The surface that this binder covered on its target, a YHS domain-containing protein from Cytophagales, spanned helices, strands and loops, and mixed aromatic rings and alanines with lysines and other polar side chains. All structures and binding outcomes described here were computed, and none was measured.

Target sequence: MRQISTLLFALVLFFGAQASFSQSVLTNADKVAISGYDVVAYHKQNKAVKGNQKYQTTHEGAKYYFSSKAHKKAFVKNPTAYLPQYGGYCAFAIAAKSQKVPVNPETFKVVNGKLYLFFNGIYQGKKMNTKTFWDKSEGSNITKANSNWESIKNK

Starting minibinder, 86 residues: EFDADFYLDNIPGLSDEDESDELTEDQYNFLLFLFGPLFADEEFGGELSEESEAEFRRFARRFKRRMRRMRRMRRRMRRRFGRNFQ

Co-folded model of the target and the binder:
């Protein structure tokens, strides 16, 4: 960071801001949202279930996979009921640092019908689960994440 | 804008009984997640060099010291209001 040349720094600032606008939903290289996990299953089963490519739909440029025809049908009827908060990025990272951070689809929470996902993996050589940080002050974290997300979702 | 209440409410184990500026493992990991990227050559996922980790650790201890001071000030305000409202 501190050793970025003036030219490289200027390019990163300009290009980085434009790239952020194009990634409002966490997808892989094939444009599959949430690593192919069934967003309906989190709500209906309280469980992280990997979807199947044969049950899929595209919503606002992202592909969503489902574990059953019924779950696909439910999503198509009312996508906003099942879409994760903050584009499927780590809710704690949005609250704490206004930053889009990938998640472990197995680390989630449904609160008042809303799906939240979290980073859980190796970070800087340390095993780290950001849901444990989030849970300490969930109400205030939700309020802060909602506000921060509006500022960055299209950046 | 710096939101002190966020850190006072979310830093693991930050309490009146926390008498040290030394970081617990949970405190280190919390602050590393938030501020570690400022000290890394990569924005996310890379390990800090020895030099960068030492710089981060110095920053994090100073940050904790500041938060402990702010926590004591907030506690004073709340204790006074609590006495007045019983």
């Amino acid at each position: 960071m501190r050793q970025i040349s003036t030219l490289l720094f200027a390019l990163v600032l300009f290009f980085g801001a434009q790239a952020s606008f194009s990634q409002s939903v966490l997808t892989n290289a094939d444009k599959v949202a949430i690593s192919g996990y069934d967003v309906v299953a989190y709500h209906k089963q309280n469980k992280a279930v990997k979807g199947n490519q044969k049950y899929q739909t595209t919503h606002e440029g992202a592909k969503y996979y489902f574990s059953s025809k019924a779950h696909k049908k439910a999503f198509v009827k009312n996508p906003t009921a099942y879409l994760p908060q903050y584009g499927g990025y780590c809710a704690f990272a949005i609250a704490a640092k206004s930053q889009k951070v990938p998640v472990n689809p197995e680390t989630f929470k449904v609160v008042n019908g809303k799906l939240y996902l979290f980073f859980n993996g190796i970070y800087q050589g340390k095993k780290m689960n950001t849901k444990t940080f989030w849970d300490k002050s969930e109400g205030s974290n939700i309020t802060k994440a909602n506000s921060n997300w509006e500022s960055i979702k299209n950046k | 804008e710096f939101d002190a209440d966020f850190y006072l409410d979310n830093i693991p184990g930050l309490s009146d009984e926390d008498e040290s500026d030394e970081l617990t493992e949970d405190q280190y990991n919390f602050l590393l997640f938030l501020f570690g990227p400022l000290f890394a050559d990569e924005e996310f996922g890379g390990e800090l060099s020895e030099e960068s980790e030492a710089e981060f650790r110095r920053f994090a201890r100073r940050f904790k010291r500041r938060m402990r001071r702010m926590r004591r000030m907030r506690r004073r305000m709340r204790r006074r209001f609590g006495r007045n409202f019983q």

The binder's first helix lay against target Phe92, Ala96, Asn141 and Lys144, while its second reached from target Phe92 across to Tyr123, Lys126 and Met128. Each candidate was made from the best design so far, the baseline, and its substitutions were carried forward only if predicted binding improved.

## Candidate 1: Pro37Asp

The Pro37Asp form was predicted to grip the target more tightly, and became the baseline. In the second helix, proline had simply rested against target Tyr123. Aspartate kept that contact and added hydrogen bonds to the tyrosine through both side chain and backbone. Proline has neither a polar side chain nor a backbone NH, which probably explained the gain.

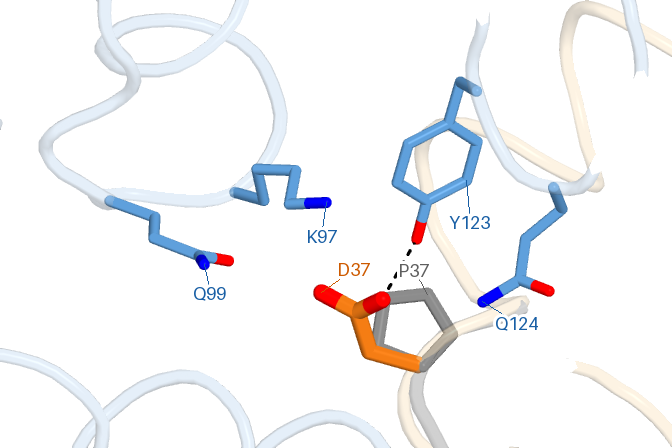
Pro37Asp near target Lys97, Gln99, Tyr123 and Gln124, with the old binder overlaid on the new pose, the old side chain gray, the new one orange and target residues blue. Throughout, dashed lines are the polar contacts of just the one model drawn; a bond that most other predictions lack is treated as absent in the text.

## Candidate 2: Asn10Phe

Predicted affinity after Asn10Phe stood far below the baseline's. The first-helix asparagine had hydrogen-bonded to target Asn141, whereas the ring, unable to do so, leaned on target Ser137. Binder Phe6 and Leu34 also left target Phe92, suggesting that the bulk disturbed nearby packing.

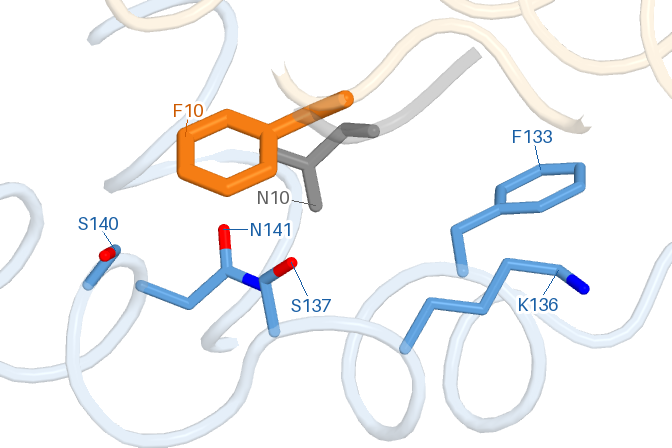
Asn10Phe beside target Ser137 and Asn141.

## Candidate 3: Phe6Leu/Leu34Ile

Variant Phe6Leu/Leu34Ile was predicted to be affinity-lowering. Both positions, in the first and second helices respectively, kept target Ala96 but lost Phe92, and position 6 also lost target Lys144. Poorer hydrophobic packing was a likely cause, though neither substitution could be blamed separately.

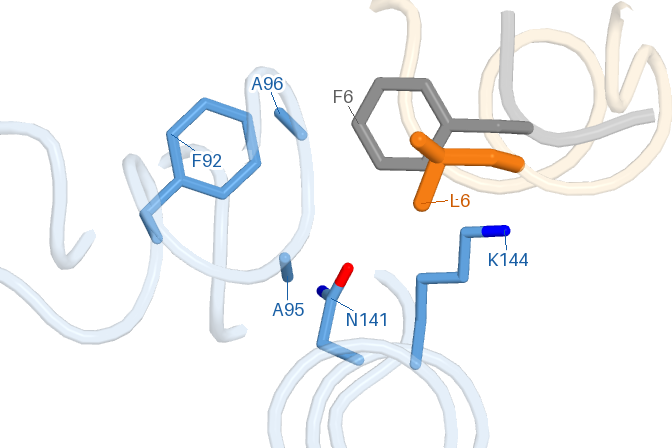
Phe6Leu beside target Phe92, Ala96 and Lys144.

## Candidate 4: Leu32Thr

The takeaway for Leu32Thr was that modelled binding deteriorated. From the second helix, leucine had touched target Tyr123, Gln124, Lys126 and Met128. The shorter, more polar threonine no longer reached the lysine and probably covered this patch less well.

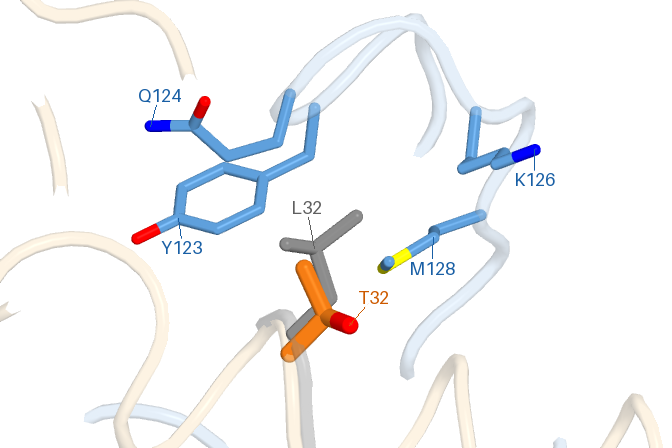
Leu32Thr among target Tyr123, Gln124, Lys126 and Met128.

## Candidate 5: Phe6Gln

Under Phe6Gln, predicted binding was worse. The ring had nestled against target Phe92, Ala96 and Lys144, but glutamine only grazed target Ala95 and Lys144, and binder Asp3 lost its salt bridge to that lysine. A polar amide seemed a poor match for this largely nonpolar spot.

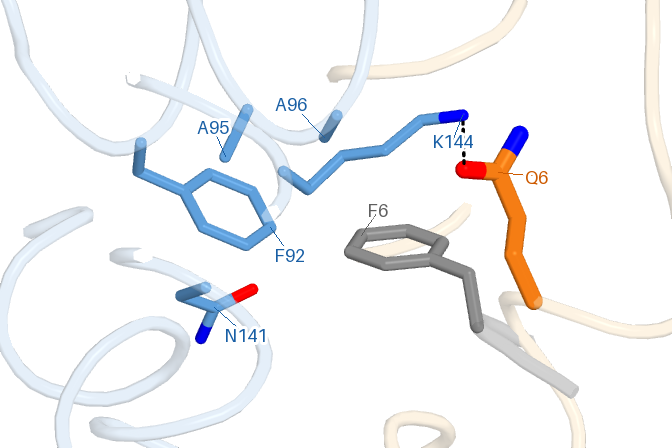
Phe6Gln near target Phe92, Ala95, Ala96 and Lys144.

## Candidate 6: Asn29Gln/Glu47Gln

The Asn29Gln/Glu47Gln form was expected to grip the target about as tightly as the baseline. In the second helix, Gln29 kept the contact with target Met128 and added a hydrogen bond to the backbone of target Lys127. Loop position 47 skimmed target Gln124 before and after. The extra bond brought the pair no net advantage.

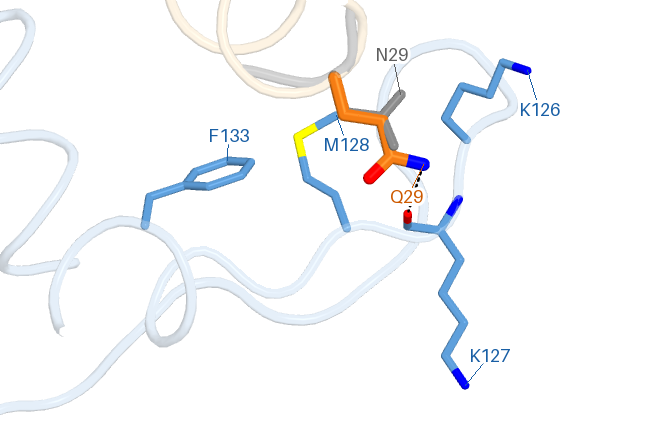
Asn29Gln, overlaid near target Lys126, Lys127 and Met128.

## Candidate 7: Leu38Phe

Computed affinity after Leu38Phe stood roughly level with the baseline's. The second-helix leucine had touched target Val12, outside the main site, while phenylalanine found no stable partner. That contact appeared dispensable.

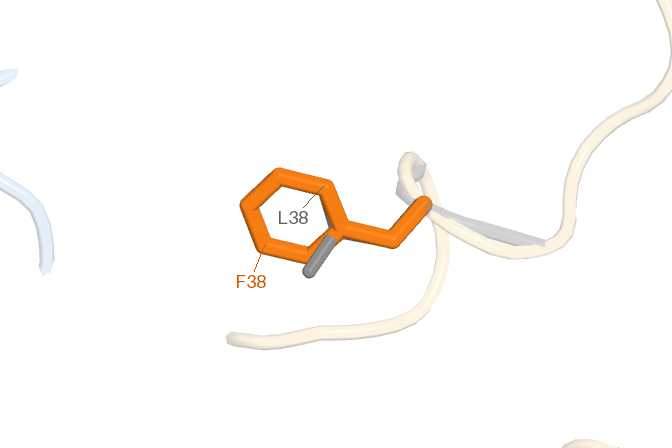
Leu38Phe in overlay, with no target residue close enough to draw.

## Candidate 8: Asn10Gln

Variant Asn10Gln was modelled as affinity-preserving. The longer amide still hydrogen-bonded to target Asn141, while contacts elsewhere were reshuffled. Set beside Asn10Phe, this suggested that the position tolerated extra length if its polar chemistry remained.

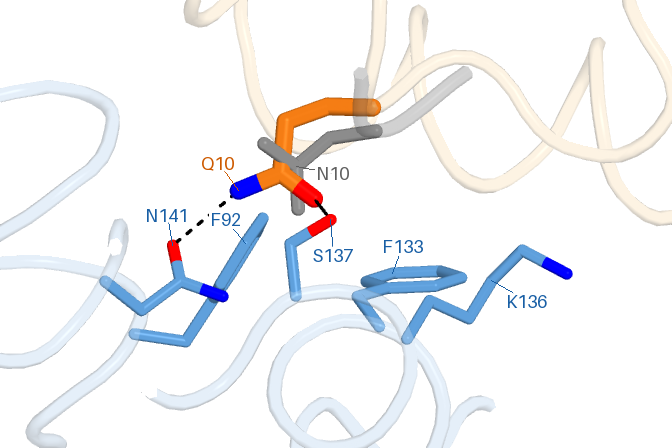
Asn10Gln near target Phe92, Ser137 and Asn141.

## Candidate 9: Phe2Tyr

For Phe2Tyr, the prediction was that binding deteriorated. Phenylalanine in the binder's opening loop had lain against target Leu13, but tyrosine made no lasting contact. Its hydroxyl may have made that hydrophobic pairing less favorable.

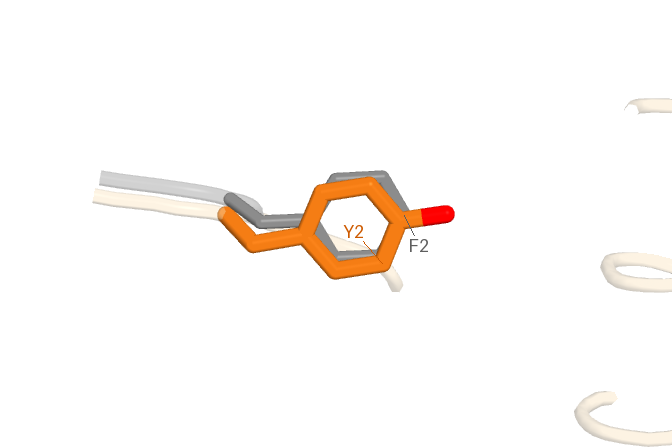
Phe2Tyr in overlay, with no target residue within drawing range.

## Candidate 10: Asn29Gln

Under Asn29Gln alone, computed binding was worse. Glutamine touched target Met128 as asparagine had, without the bond to target Lys127 seen in candidate 6. Binder Asp37 also lost its packing and backbone hydrogen bond with target Tyr123. The contacts left unclear why adding Glu47Gln had made a difference.

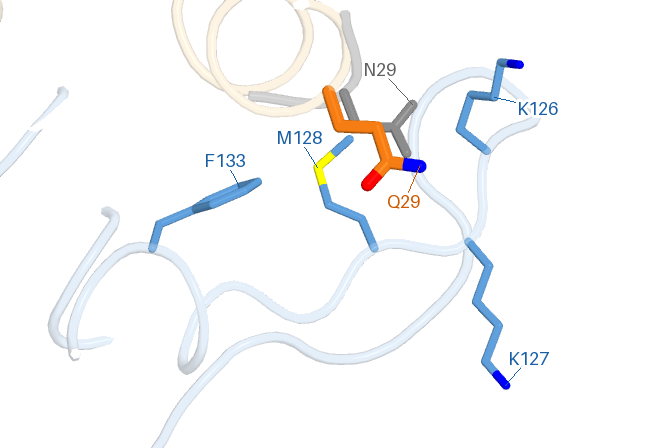
Asn29Gln beside target Lys127 and Met128.

## Candidate 11: Phe30Ala

The Phe30Ala form was predicted to hold the target less tightly. This second-helix ring had bridged target Phe92 and Phe133. Alanine reached only the latter, and binder Leu34 also parted from target Phe92. A methyl group was presumably too small to fill this aromatic cluster.

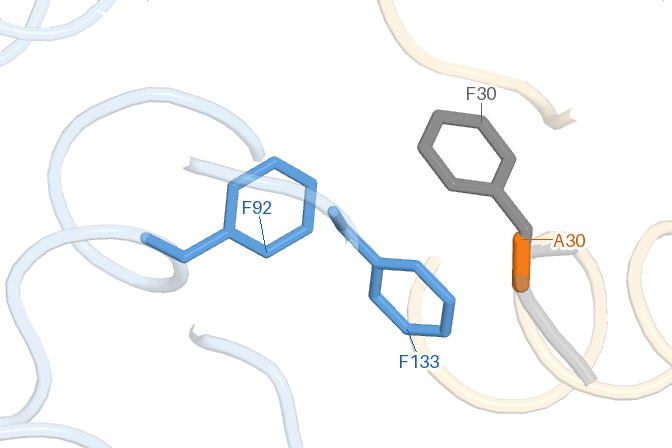
Phe30Ala with target Phe92 and Phe133.

## Candidate 12: Phe2Glu/Phe6Lys

Modelled affinity after Phe2Glu/Phe6Lys fell below the baseline's. Binder position 2 lost target Leu13, position 6 retained only target Lys144, and the binder shifted on the surface. Trading rings for charges probably cost hydrophobic packing, and two adjacent lysines may have repelled, but the effects were not separated.

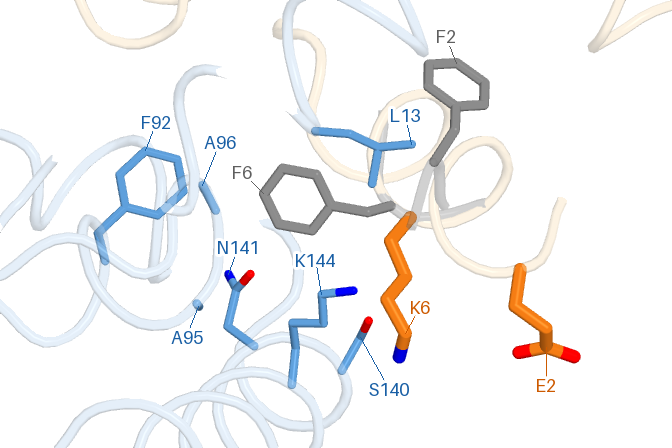
Phe2Glu/Phe6Lys with target Leu13, Phe92, Ala96 and Lys144.

## Candidate 13: Leu32Tyr

Variant Leu32Tyr was computed to be strongly affinity-lowering. Tyrosine kept all of leucine's partners and even hydrogen-bonded to the backbone of target Gln124. However, binder Asp37 lost its hydrogen bonds to target Tyr123, and binder Phe33 exchanged target Phe119 for Phe133. The large ring may have gained its contacts at its neighbors' expense.

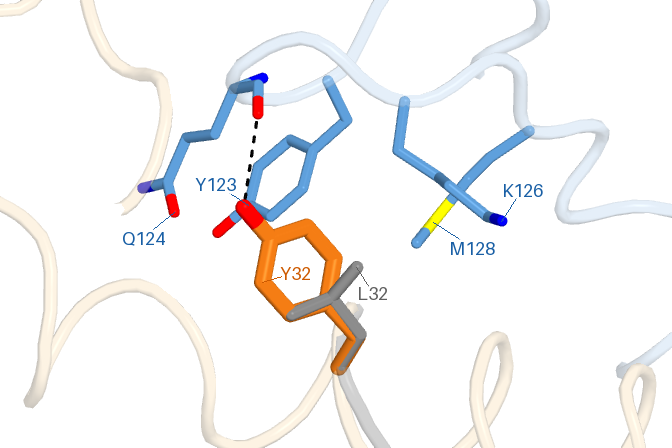
Leu32Tyr, overlaid among target Tyr123, Gln124, Lys126 and Met128.

## Candidate 14: Phe6Met

The takeaway for Phe6Met was weaker predicted binding. Methionine held on to target Ala96 but lost Phe92 and Lys144, just as leucine had. Hydrophobicity alone seemed insufficient here without the breadth of a flat ring.

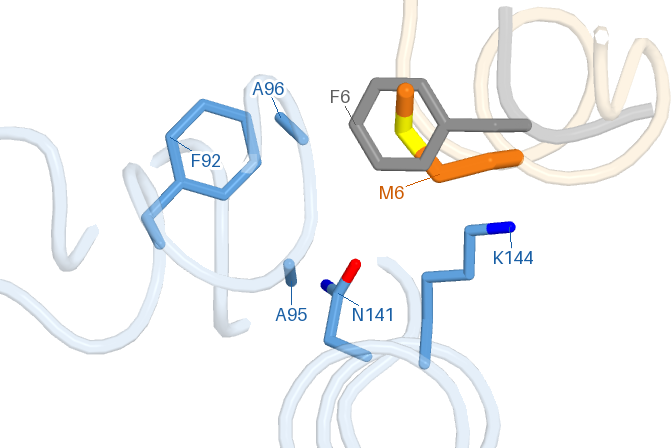
Phe6Met beside target Phe92, Ala96 and Lys144.

## Candidate 15: Phe33Val

Under Phe33Val, modelled binding was far worse. This second-helix ring had sat among target Phe92, Ala93, Lys97, Phe119, Tyr123, Met128 and Thr130. Valine preserved the backbone hydrogen bond to target Lys97 but packed against only target Met128 and Phe133, probably leaving much of the pocket empty.

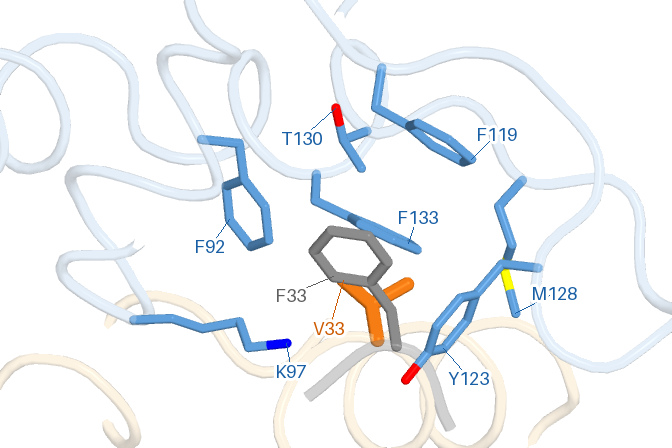
Phe33Val amid target Phe92, Lys97, Phe119, Tyr123, Met128 and Phe133.

## Candidate 16: Tyr28Phe/Arg66Tyr

The Tyr28Phe/Arg66Tyr form was predicted to grip about as tightly as the baseline. Either ring at second-helix position 28 lay against target Lys126, while third-helix position 66 lost its contact with target Phe9. Binder Asp37 lost its packing and backbone bond with target Tyr123 here too, so that loss alone seemed unable to explain a weaker candidate.

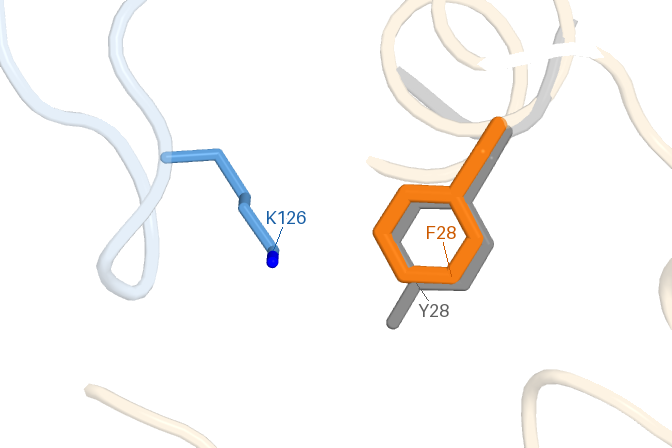
Tyr28Phe against target Lys126.

## Candidate 17: Ile11Met/Asn29Asp

Predicted affinity after Ile11Met/Asn29Asp stood above the baseline's, and both substitutions were carried forward. Loop position 11 only brushed target Lys136 in either form. Asp29 kept target Met128 and added packing and a salt bridge with target Lys126. That charge pairing was the likelier explanation, although neither substitution was tried alone.

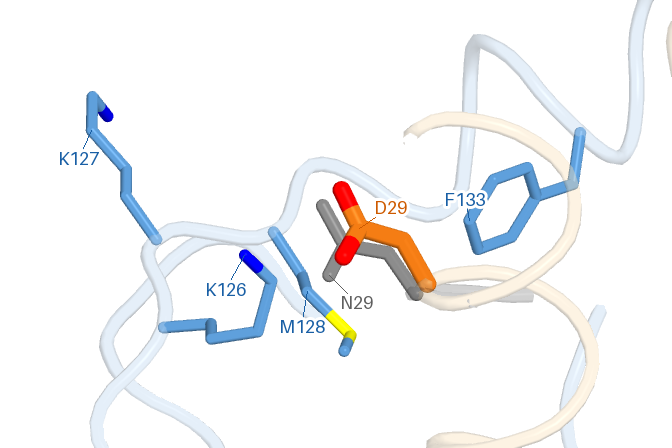
Asn29Asp beside target Lys126 and Met128.

## Candidate 18: Leu38Glu

For Leu38Glu, computed binding held steady, so the substitution was not kept. In the new baseline, Leu38 had no persistent target contact, and glutamate made none either. An added negative charge apparently offered little without a partner.

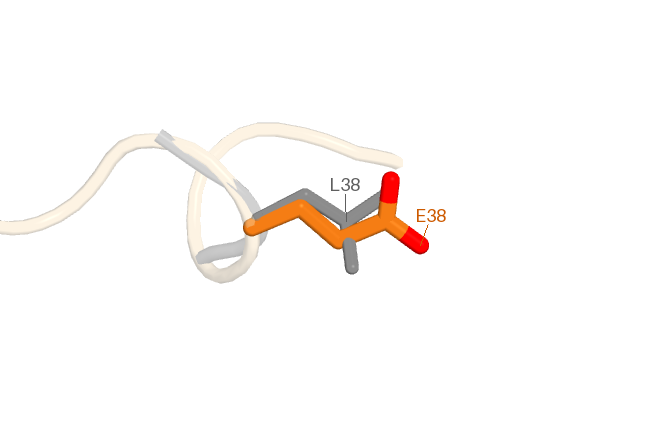
Leu38Glu in overlay, with no target residue near enough to show.

## What the predictions favored

The best design carried Ile11Met/Asn29Asp/Pro37Asp. It was predicted to bind far better than the starting design, and its interface was modelled with confidence.

Final sequence: EFDADFYLDNMPGLSDEDESDELTEDQYDFLLFLFGDLFADEEFGGELSEESEAEFRRFARRFKRRMRRMRRMRRRMRRRFGRNFQ

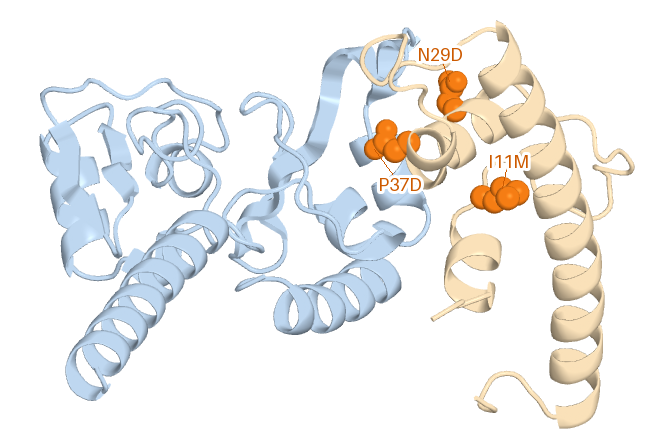
The final complex, with the target pale blue, the binder pale orange and side chains that differ from the start as orange spheres.

The predictions favored a hydrophobic core built around target Phe92, with binder Phe33 filling the pocket and Phe6, Phe30 and Leu34 alongside. Every replacement of those rings fared worse. Binder position 32 suited a medium-sized hydrophobic residue, with leucine preferred to threonine and especially tyrosine.

Around that core, they favored polar groups with definite partners: an amide at binder position 10 for target Asn141, and acidic side chains facing the lysines. In the final model, binder Asp3, Asp29 and Asp37 paired with target Lys144, Lys126 and Lys97 respectively, and Asp37 also hydrogen-bonded to target Tyr123. Binder positions 28, 38 and 66 tolerated the substitutions tried, without gain. The changes to avoid, by these predictions, were removing the core rings, replacing binder Phe2 with something more polar, and placing bulky aromatics at binder positions 10 or 32.